User: What surface does my nanobody cover on its target, an Oomycota exodeoxyribonuclease X-like C-terminal domain-containing protein?

Target: MSNILTFGKYKNQTIEEVYGKDVQYARWLRPQDILIGSKPDIKQFLEDKFKDSDNSYLMTWGKYKNHTIKWIHTTDKAYFQWLQKNDYVAKNCPKLKEALDTIDA

Starting binder: QLQLVESGGGLVQPGGSLRLSCEASGSTISIYDMAWYRQAPGKQRELVAWINDDGSPLYADSVKGRFTISRDNAKNTVYLQMNSLRPEDTAIYYCAAQDKDIPGGMNHWGKGTPVTVSS

A model of the two together, with the target as the first chain:
């Protein structure tokens, strides 16, 4: 078991310590498979802390750049549906398309 | 304050190679973990390669064996050697640094250098 980071500015600290002092870092870290893909204890901790918070796909372009698709779903449903039906997204953004389809029940 | 300037991007055929450089100023890179990110149009910016301040590298699975990140602290420069390039490597490539004095993940970004892999 290892919950100790081996990279970055919090190297040699536990993920619990980092979560307590820099939640933005912990949130940024969660999707970083290159850094934590081989560290299941860190991945599980971050999943447990963020699975019910808004950790859905983060838009990097468009009207709601830097907002999650879960936030968009609750805030502007029409825009969410437009993204979900968008041909460009379906062809060029498979991770986004999968995430959109997962949210919409 | 740390400033990062990428160079070395361009147009290359599939199977070709490019070497990207990230020249830093305003501070020494020796105290920073450094990274290369890329962003294709309409896609999420993704981490491609990471190098610790001690020189230890990490790579995305999609580039392992093809890309090599390195640092030259004396020249205040980080490199990304990209071999066996594929059309899916087409993106704007960004150099980034993690500042221990600022909350969050990556705090310093270059303007990016475009790479196009096309026949």

Reply: It covers a target loop around Gly8, Lys9 and Lys11, nearby Asp22, and a hydrophobic helical patch comprising Tyr25, Trp28, Ile34 and Leu35. All structures and binding outcomes here are computed, not measured. Numbering is sequential along each chain, with no antibody scheme, and substitutions always belong to the binder.

User: The starting binder is our reference. Its Asp54 forms a salt bridge with target Lys11, and its Gly105 grazes target Tyr25 and Trp28. Does D54Y/G105Y improve binding?

Reply: No, predicted binding is worse. No reliable pose emerges, so the lost charge and added bulk are only possible causes.

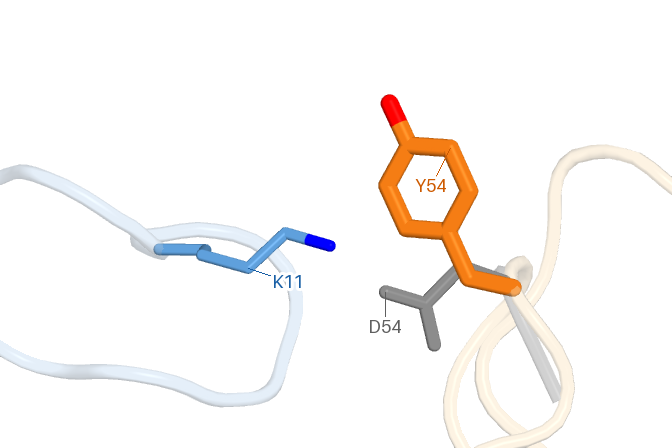
D54Y near target Lys11, with old side chains gray, new ones orange and target residues blue. These views use one predicted model apiece and draw its polar contacts as dashes; the text goes by what most predictions agree on, which may be fewer bonds.

User: In CDR3, Pro103 brushes target Lys9, Asp22 and Gln24, while Gly105 skims the target's aromatic rings. Is P103L/G105P deleterious?

Reply: No, it is predicted to be advantageous and becomes the reference. Leu103 rests against target Asp22, and Pro105 against target Tyr25 and Trp28, although binder Met106 loses that tryptophan contact. Closer packing and a stiffer loop may both help.

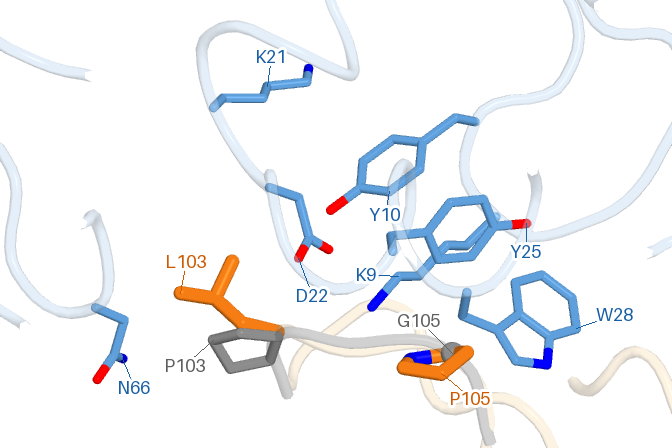
P103L/G105P beside target Asp22, Tyr25 and Trp28.

User: Binder Gln98 hydrogen-bonds to target Lys9 and Tyr25, Asp99's backbone bonds to the same lysine, and Leu103 meets target Asp22. Describe the affinity change from Q98L/D99Y/L103N.

Reply: Predicted affinity falls sharply, with no dependable pose. Leucine cannot make glutamine's side-chain hydrogen bonds, which may contribute.

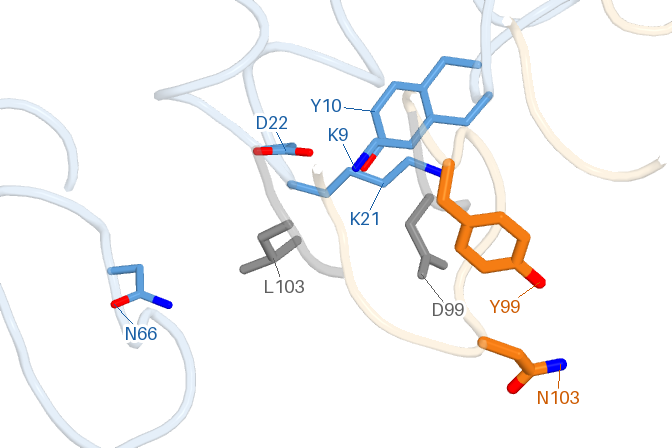
L103N and D99Y near target Lys9, Tyr10 and Asp22.

User: Binder Asp33 hydrogen-bonds to the backbone of target Gly8, and Leu103 touches target Asp22. How does binding shift, if at all, with D33T/L103G?

Reply: It shifts far downward in the prediction. The placement is uncertain, but threonine may miss that bond, and glycine offers no side chain for packing.

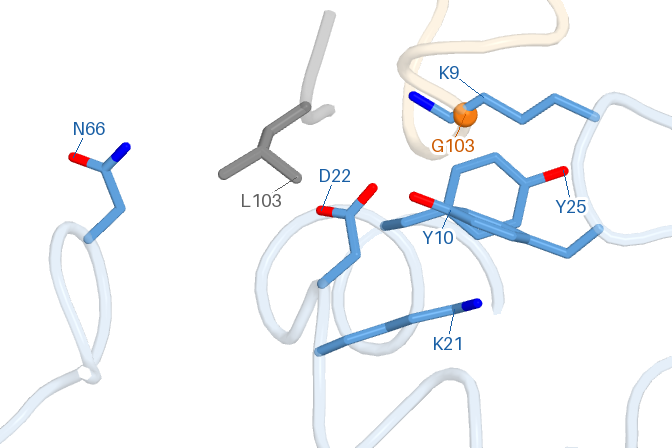
L103G near target Lys9, Lys21 and Asp22.

User: Binder Asp53 has no stable contact in this reference, while Gly104's backbone hydrogen-bonds to target Lys9 and Asp22. Does D53N/G104S bind better?

Reply: No, it is predicted to bind far worse and cannot be placed confidently. The loop may need glycine's small size or flexibility, though the lost charge could also matter.

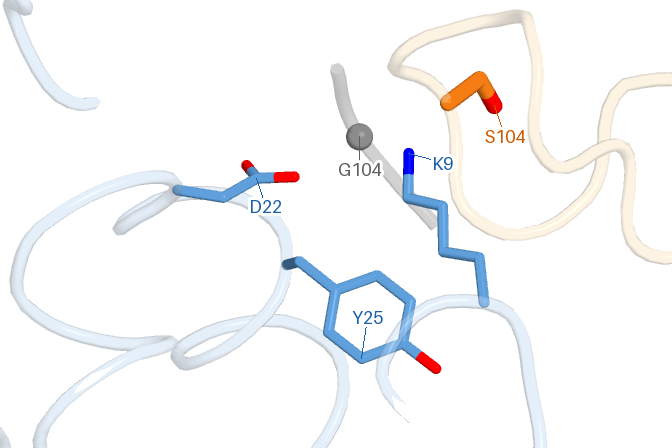
G104S beside target Lys9, Asp22 and Tyr25.

User: Binder Leu58 lies against target Ile34 and Leu35, and Gln98 bonds to target Tyr25 and the Lys9 backbone. Is L58K/Q98E deleterious?

Reply: No, it is predicted to be highly advantageous and becomes the reference. Both positions keep those contacts, and Glu98 also touches target Gly8. Binder Asn52 gains a hydrogen bond to target Thr6's backbone, and binder Asp53 a salt bridge with target Lys11. Glutamate plausibly suits this lysine-bearing loop, but neither substitution is tested alone.

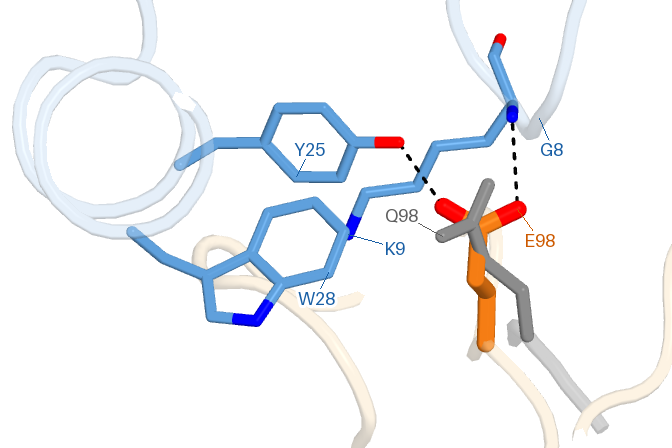
Q98E among target Gly8, Lys9, Tyr25 and Trp28.

User: Binder Lys58 now contacts target Ile34 and Leu35, with Leu103 still on target Asp22. What does K58Q/L103Y do to affinity?

Reply: Predicted affinity falls steeply. Tyr103 keeps the aspartate contact, but Gln58 only brushes the hydrophobic patch, so weaker packing may contribute.

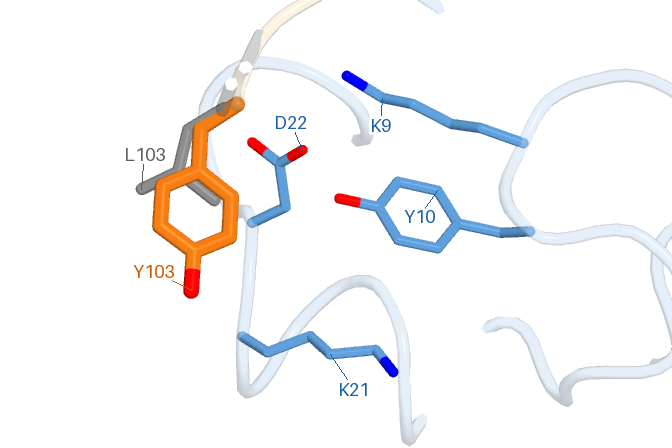
L103Y near target Lys9, Lys21 and Asp22.

User: Binder Asp33 bonds to target Gly8, and Trp50 nestles against target Phe7, Trp28 and Leu35. How does binding shift with D33S/W50L?

Reply: Computed binding shifts far downward, leaving no trustworthy pose. The smaller side chains may fail to reach their partners.

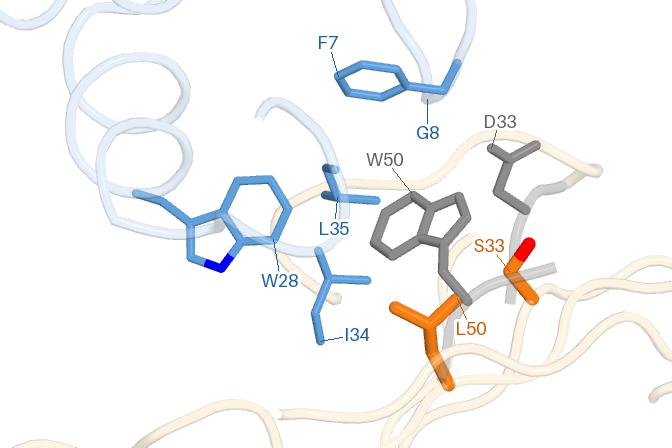
D33S/W50L near target Phe7, Gly8, Trp28 and Leu35.

User: Binder Lys58 contacts target Ile34 and Leu35, Tyr59 grazes that isoleucine, and Pro105 sits on target Tyr25 and Trp28. Does K58I/Y59F/P105Y improve binding?

Reply: No, predicted binding is much worse. The new side chains keep the same partners, so their contacts explain little. Elsewhere, binder Asn52 and Lys100 gain packing, but Asp99 loses its backbone bond to target Lys9, perhaps reflecting a disturbed CDR3.

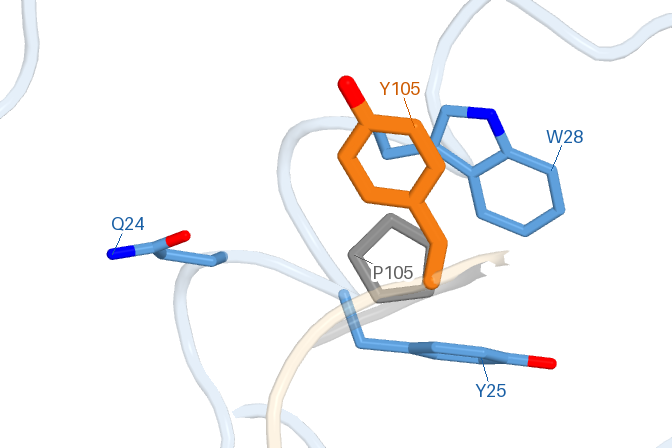
P105Y beside target Gln24, Tyr25 and Trp28.

User: Binder Asn52 bonds to target Thr6, and Leu103 meets target Asp22. Is N52G/L103T deleterious?

Reply: Yes, strongly so in the prediction. Thr103 keeps its contact and binder Lys100 gains one, but Gly52 has no stable partner. Binder Asp33 and Asp53 release target Gly8 and Lys11, respectively, suggesting a looser hold on that loop.

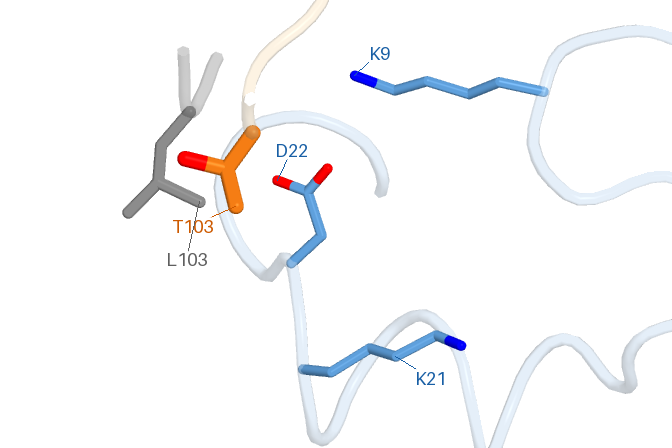
L103T near target Lys9, Lys21 and Asp22.

User: Binder Trp50 touches target Phe7, Trp28 and Leu35, and Asp99's backbone bonds to target Lys9. Describe the affinity change from W50F/D99Y.

Reply: Predicted affinity drops greatly, and the pose is unresolved. A smaller ring may underfill the patch, or losing aspartate may weaken attraction to the target's lysines.

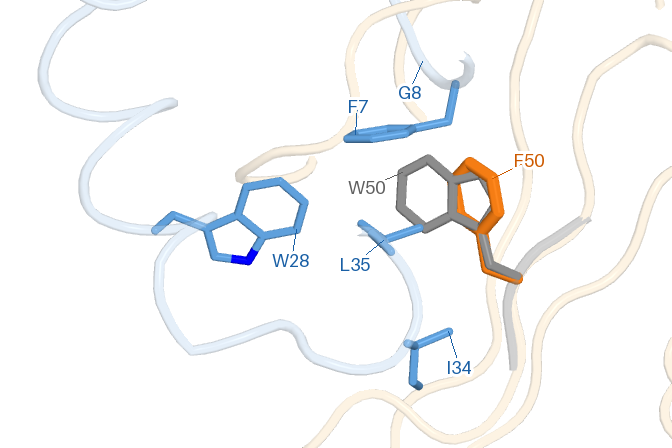
W50F near target Phe7, Trp28 and Leu35.

User: Binder Ile31 and Tyr32 lack stable contacts, while Asn52 bonds to target Thr6. How does binding shift with I31D/Y32D/N52L?

Reply: Predicted binding shifts upward, making this the reference. Neither aspartate finds a steady partner, and Leu52 merely grazes target Thr6 and Lys11. Contacts don't explain the gain, though longer-range attraction to the target's lysines might.

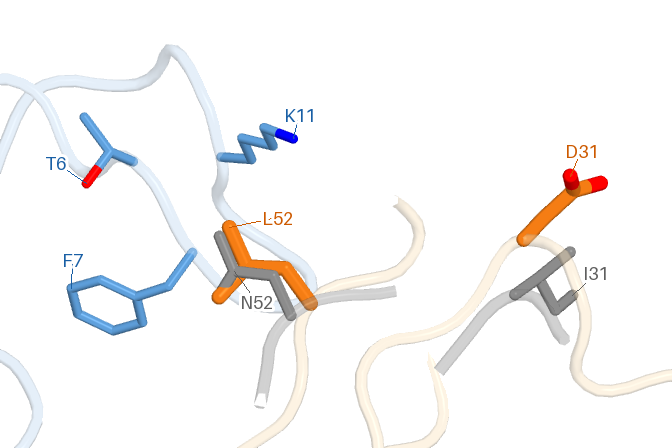
N52L and I31D with target Thr6, Phe7 and Lys11.

User: Binder Glu98 bonds to target Lys9 and Tyr25, and Gly104 to target Lys9 and Asp22. Does E98Q/G104Y bind better?

Reply: No, it is expected to bind far worse, with no reliable pose. Glutamine makes those bonds in earlier designs, so the lost charge or crowding by Tyr104 seems a likelier cause.

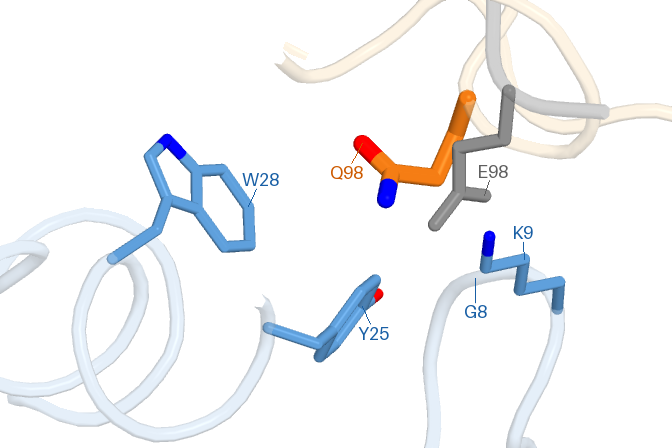
E98Q near target Gly8, Lys9 and Tyr25.

User: Binder Lys58 rests on target Ile34 and Leu35, and Pro105 on target Tyr25 and Trp28. Is K58L/P105G deleterious?

Reply: No, it is predicted to be roughly neutral, and the reference stays. Leu58 retains target Ile34, Gly105 makes only glancing contacts, and binder Met106 regains target Trp28, perhaps compensating. Lys58 and Pro105 appear replaceable, at least together.

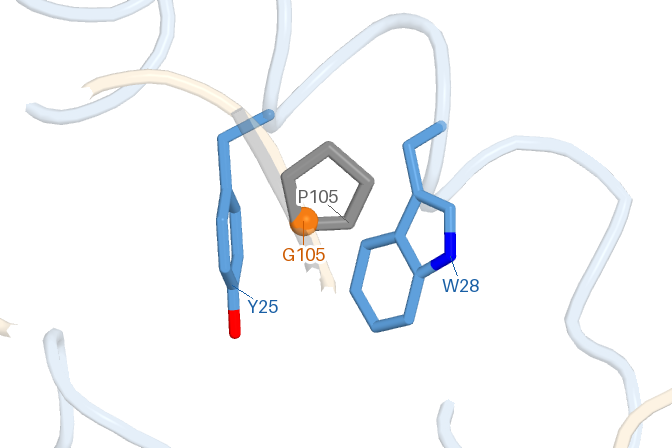
P105G beside target Tyr25 and Trp28.

User: Binder Leu52 skims target Thr6 and Lys11, Tyr59 skims target Ile34, and Pro105 contacts target Tyr25 and Trp28. What does L52I/Y59W/P105N do to affinity?

Reply: Predicted affinity falls a long way. Ile52 reaches target Phe7 and Trp59 remains peripheral, but Asn105 keeps only target Trp28, and Lys58 loses target Ile34. Poorer coverage of the hydrophobic patch may be responsible.

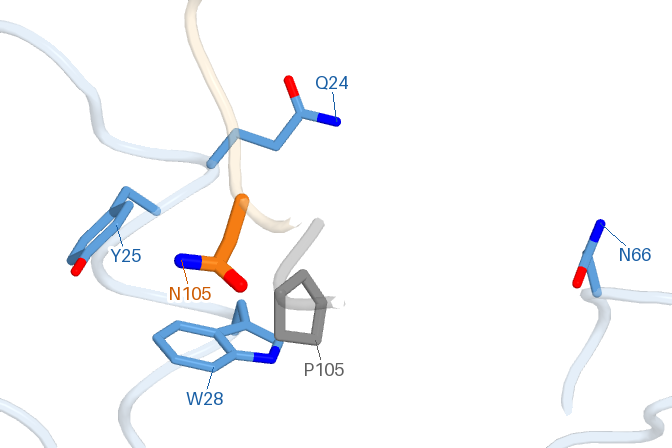
P105N near target Gln24, Tyr25 and Trp28.

User: Binder Gly104 bonds to target Lys9 and Asp22, next to Pro105 on the target's aromatic rings. How does binding shift with G104F/P105L?

Reply: Modelled binding shifts sharply downward. Neither new residue holds a stable contact, and target Lys9 loses packing from binder Glu98 and its bond to binder Asp99. The added bulk probably displaces CDR3.

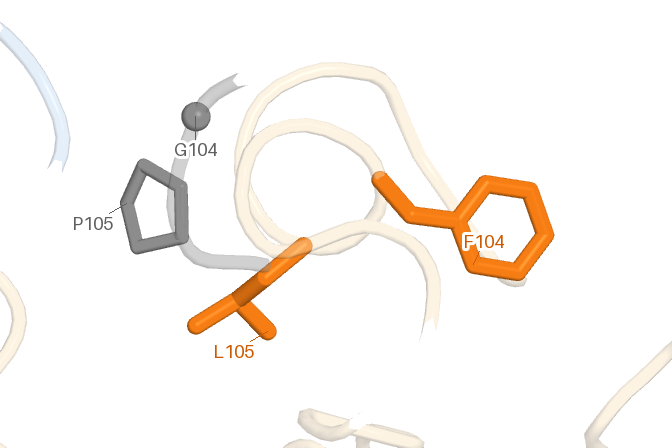
G104F/P105L, with no target residue near enough to draw.

User: Binder Glu98 engages target Gly8, Lys9 and Tyr25, while Pro105 meets target Tyr25 and Trp28. Does E98M/P105Y improve binding?

Reply: No, predicted binding is far worse in this trial, with no settled pose. Methionine lacks glutamate's charge and hydrogen-bonding oxygens, and tyrosine may crowd the loop.

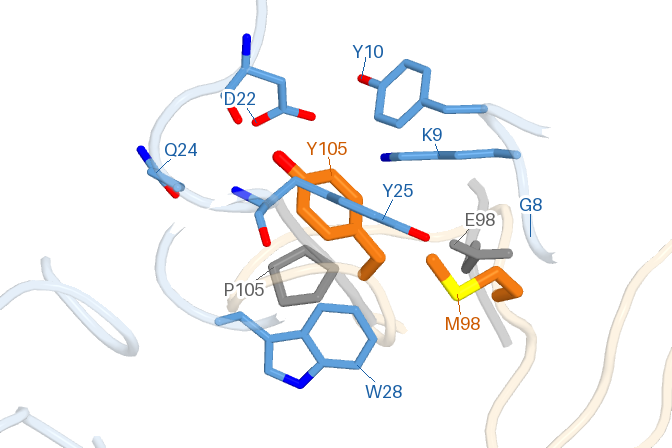
E98M/P105Y near target Lys9, Tyr25 and Trp28.

User: Which design is best overall, and what does this target want?

Reply: The best carries I31D/Y32D/N52L/L58K/Q98E/P103L/G105P. Its interface is confidently modelled, and its predicted binding is far better than the starting binder's.

Final binder: QLQLVESGGGLVQPGGSLRLSCEASGSTISDDDMAWYRQAPGKQRELVAWILDDGSPKYADSVKGRFTISRDNAKNTVYLQMNSLRPEDTAIYYCAAEDKDILGPMNHWGKGTPVTVSS

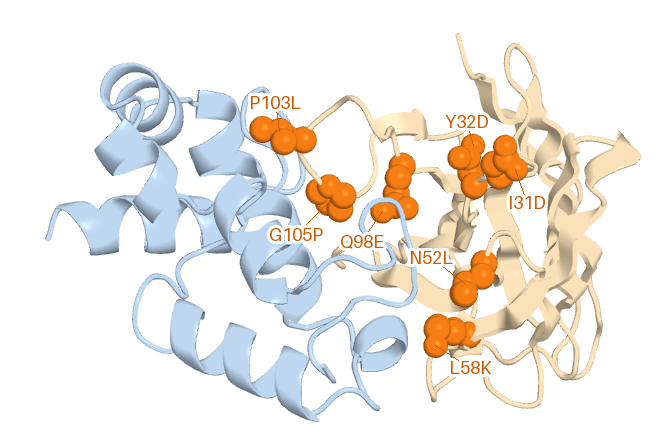
The final complex, with the target pale blue, the binder pale orange and side chains differing from the start as orange spheres.

The predictions favor acidic binder residues facing the target's lysine-bearing loop: Asp33 at target Gly8, Asp53 at target Lys11, and Glu98 at target Tyr25 and the Lys9 backbone. They also favor a CDR3 whose backbone bonds to target Lys9 through positions 99, 102 and 104, with glycine at 104 and leucine at 103 beside target Asp22.

Over the hydrophobic patch, they favor nonpolar packing from binder Leu47 and the large Trp50 ring, with lysine or leucine at 58 and compact proline or glycine at 105. Binder Tyr37 adds a hydrogen bond to target Trp28.

They disfavor enlarging binder Gly104, shrinking Trp50, replacing Asp33, making 98 hydrophobic, or putting tyrosine at 99 or 105. Because every trial combines substitutions, each of these preferences remains an inference.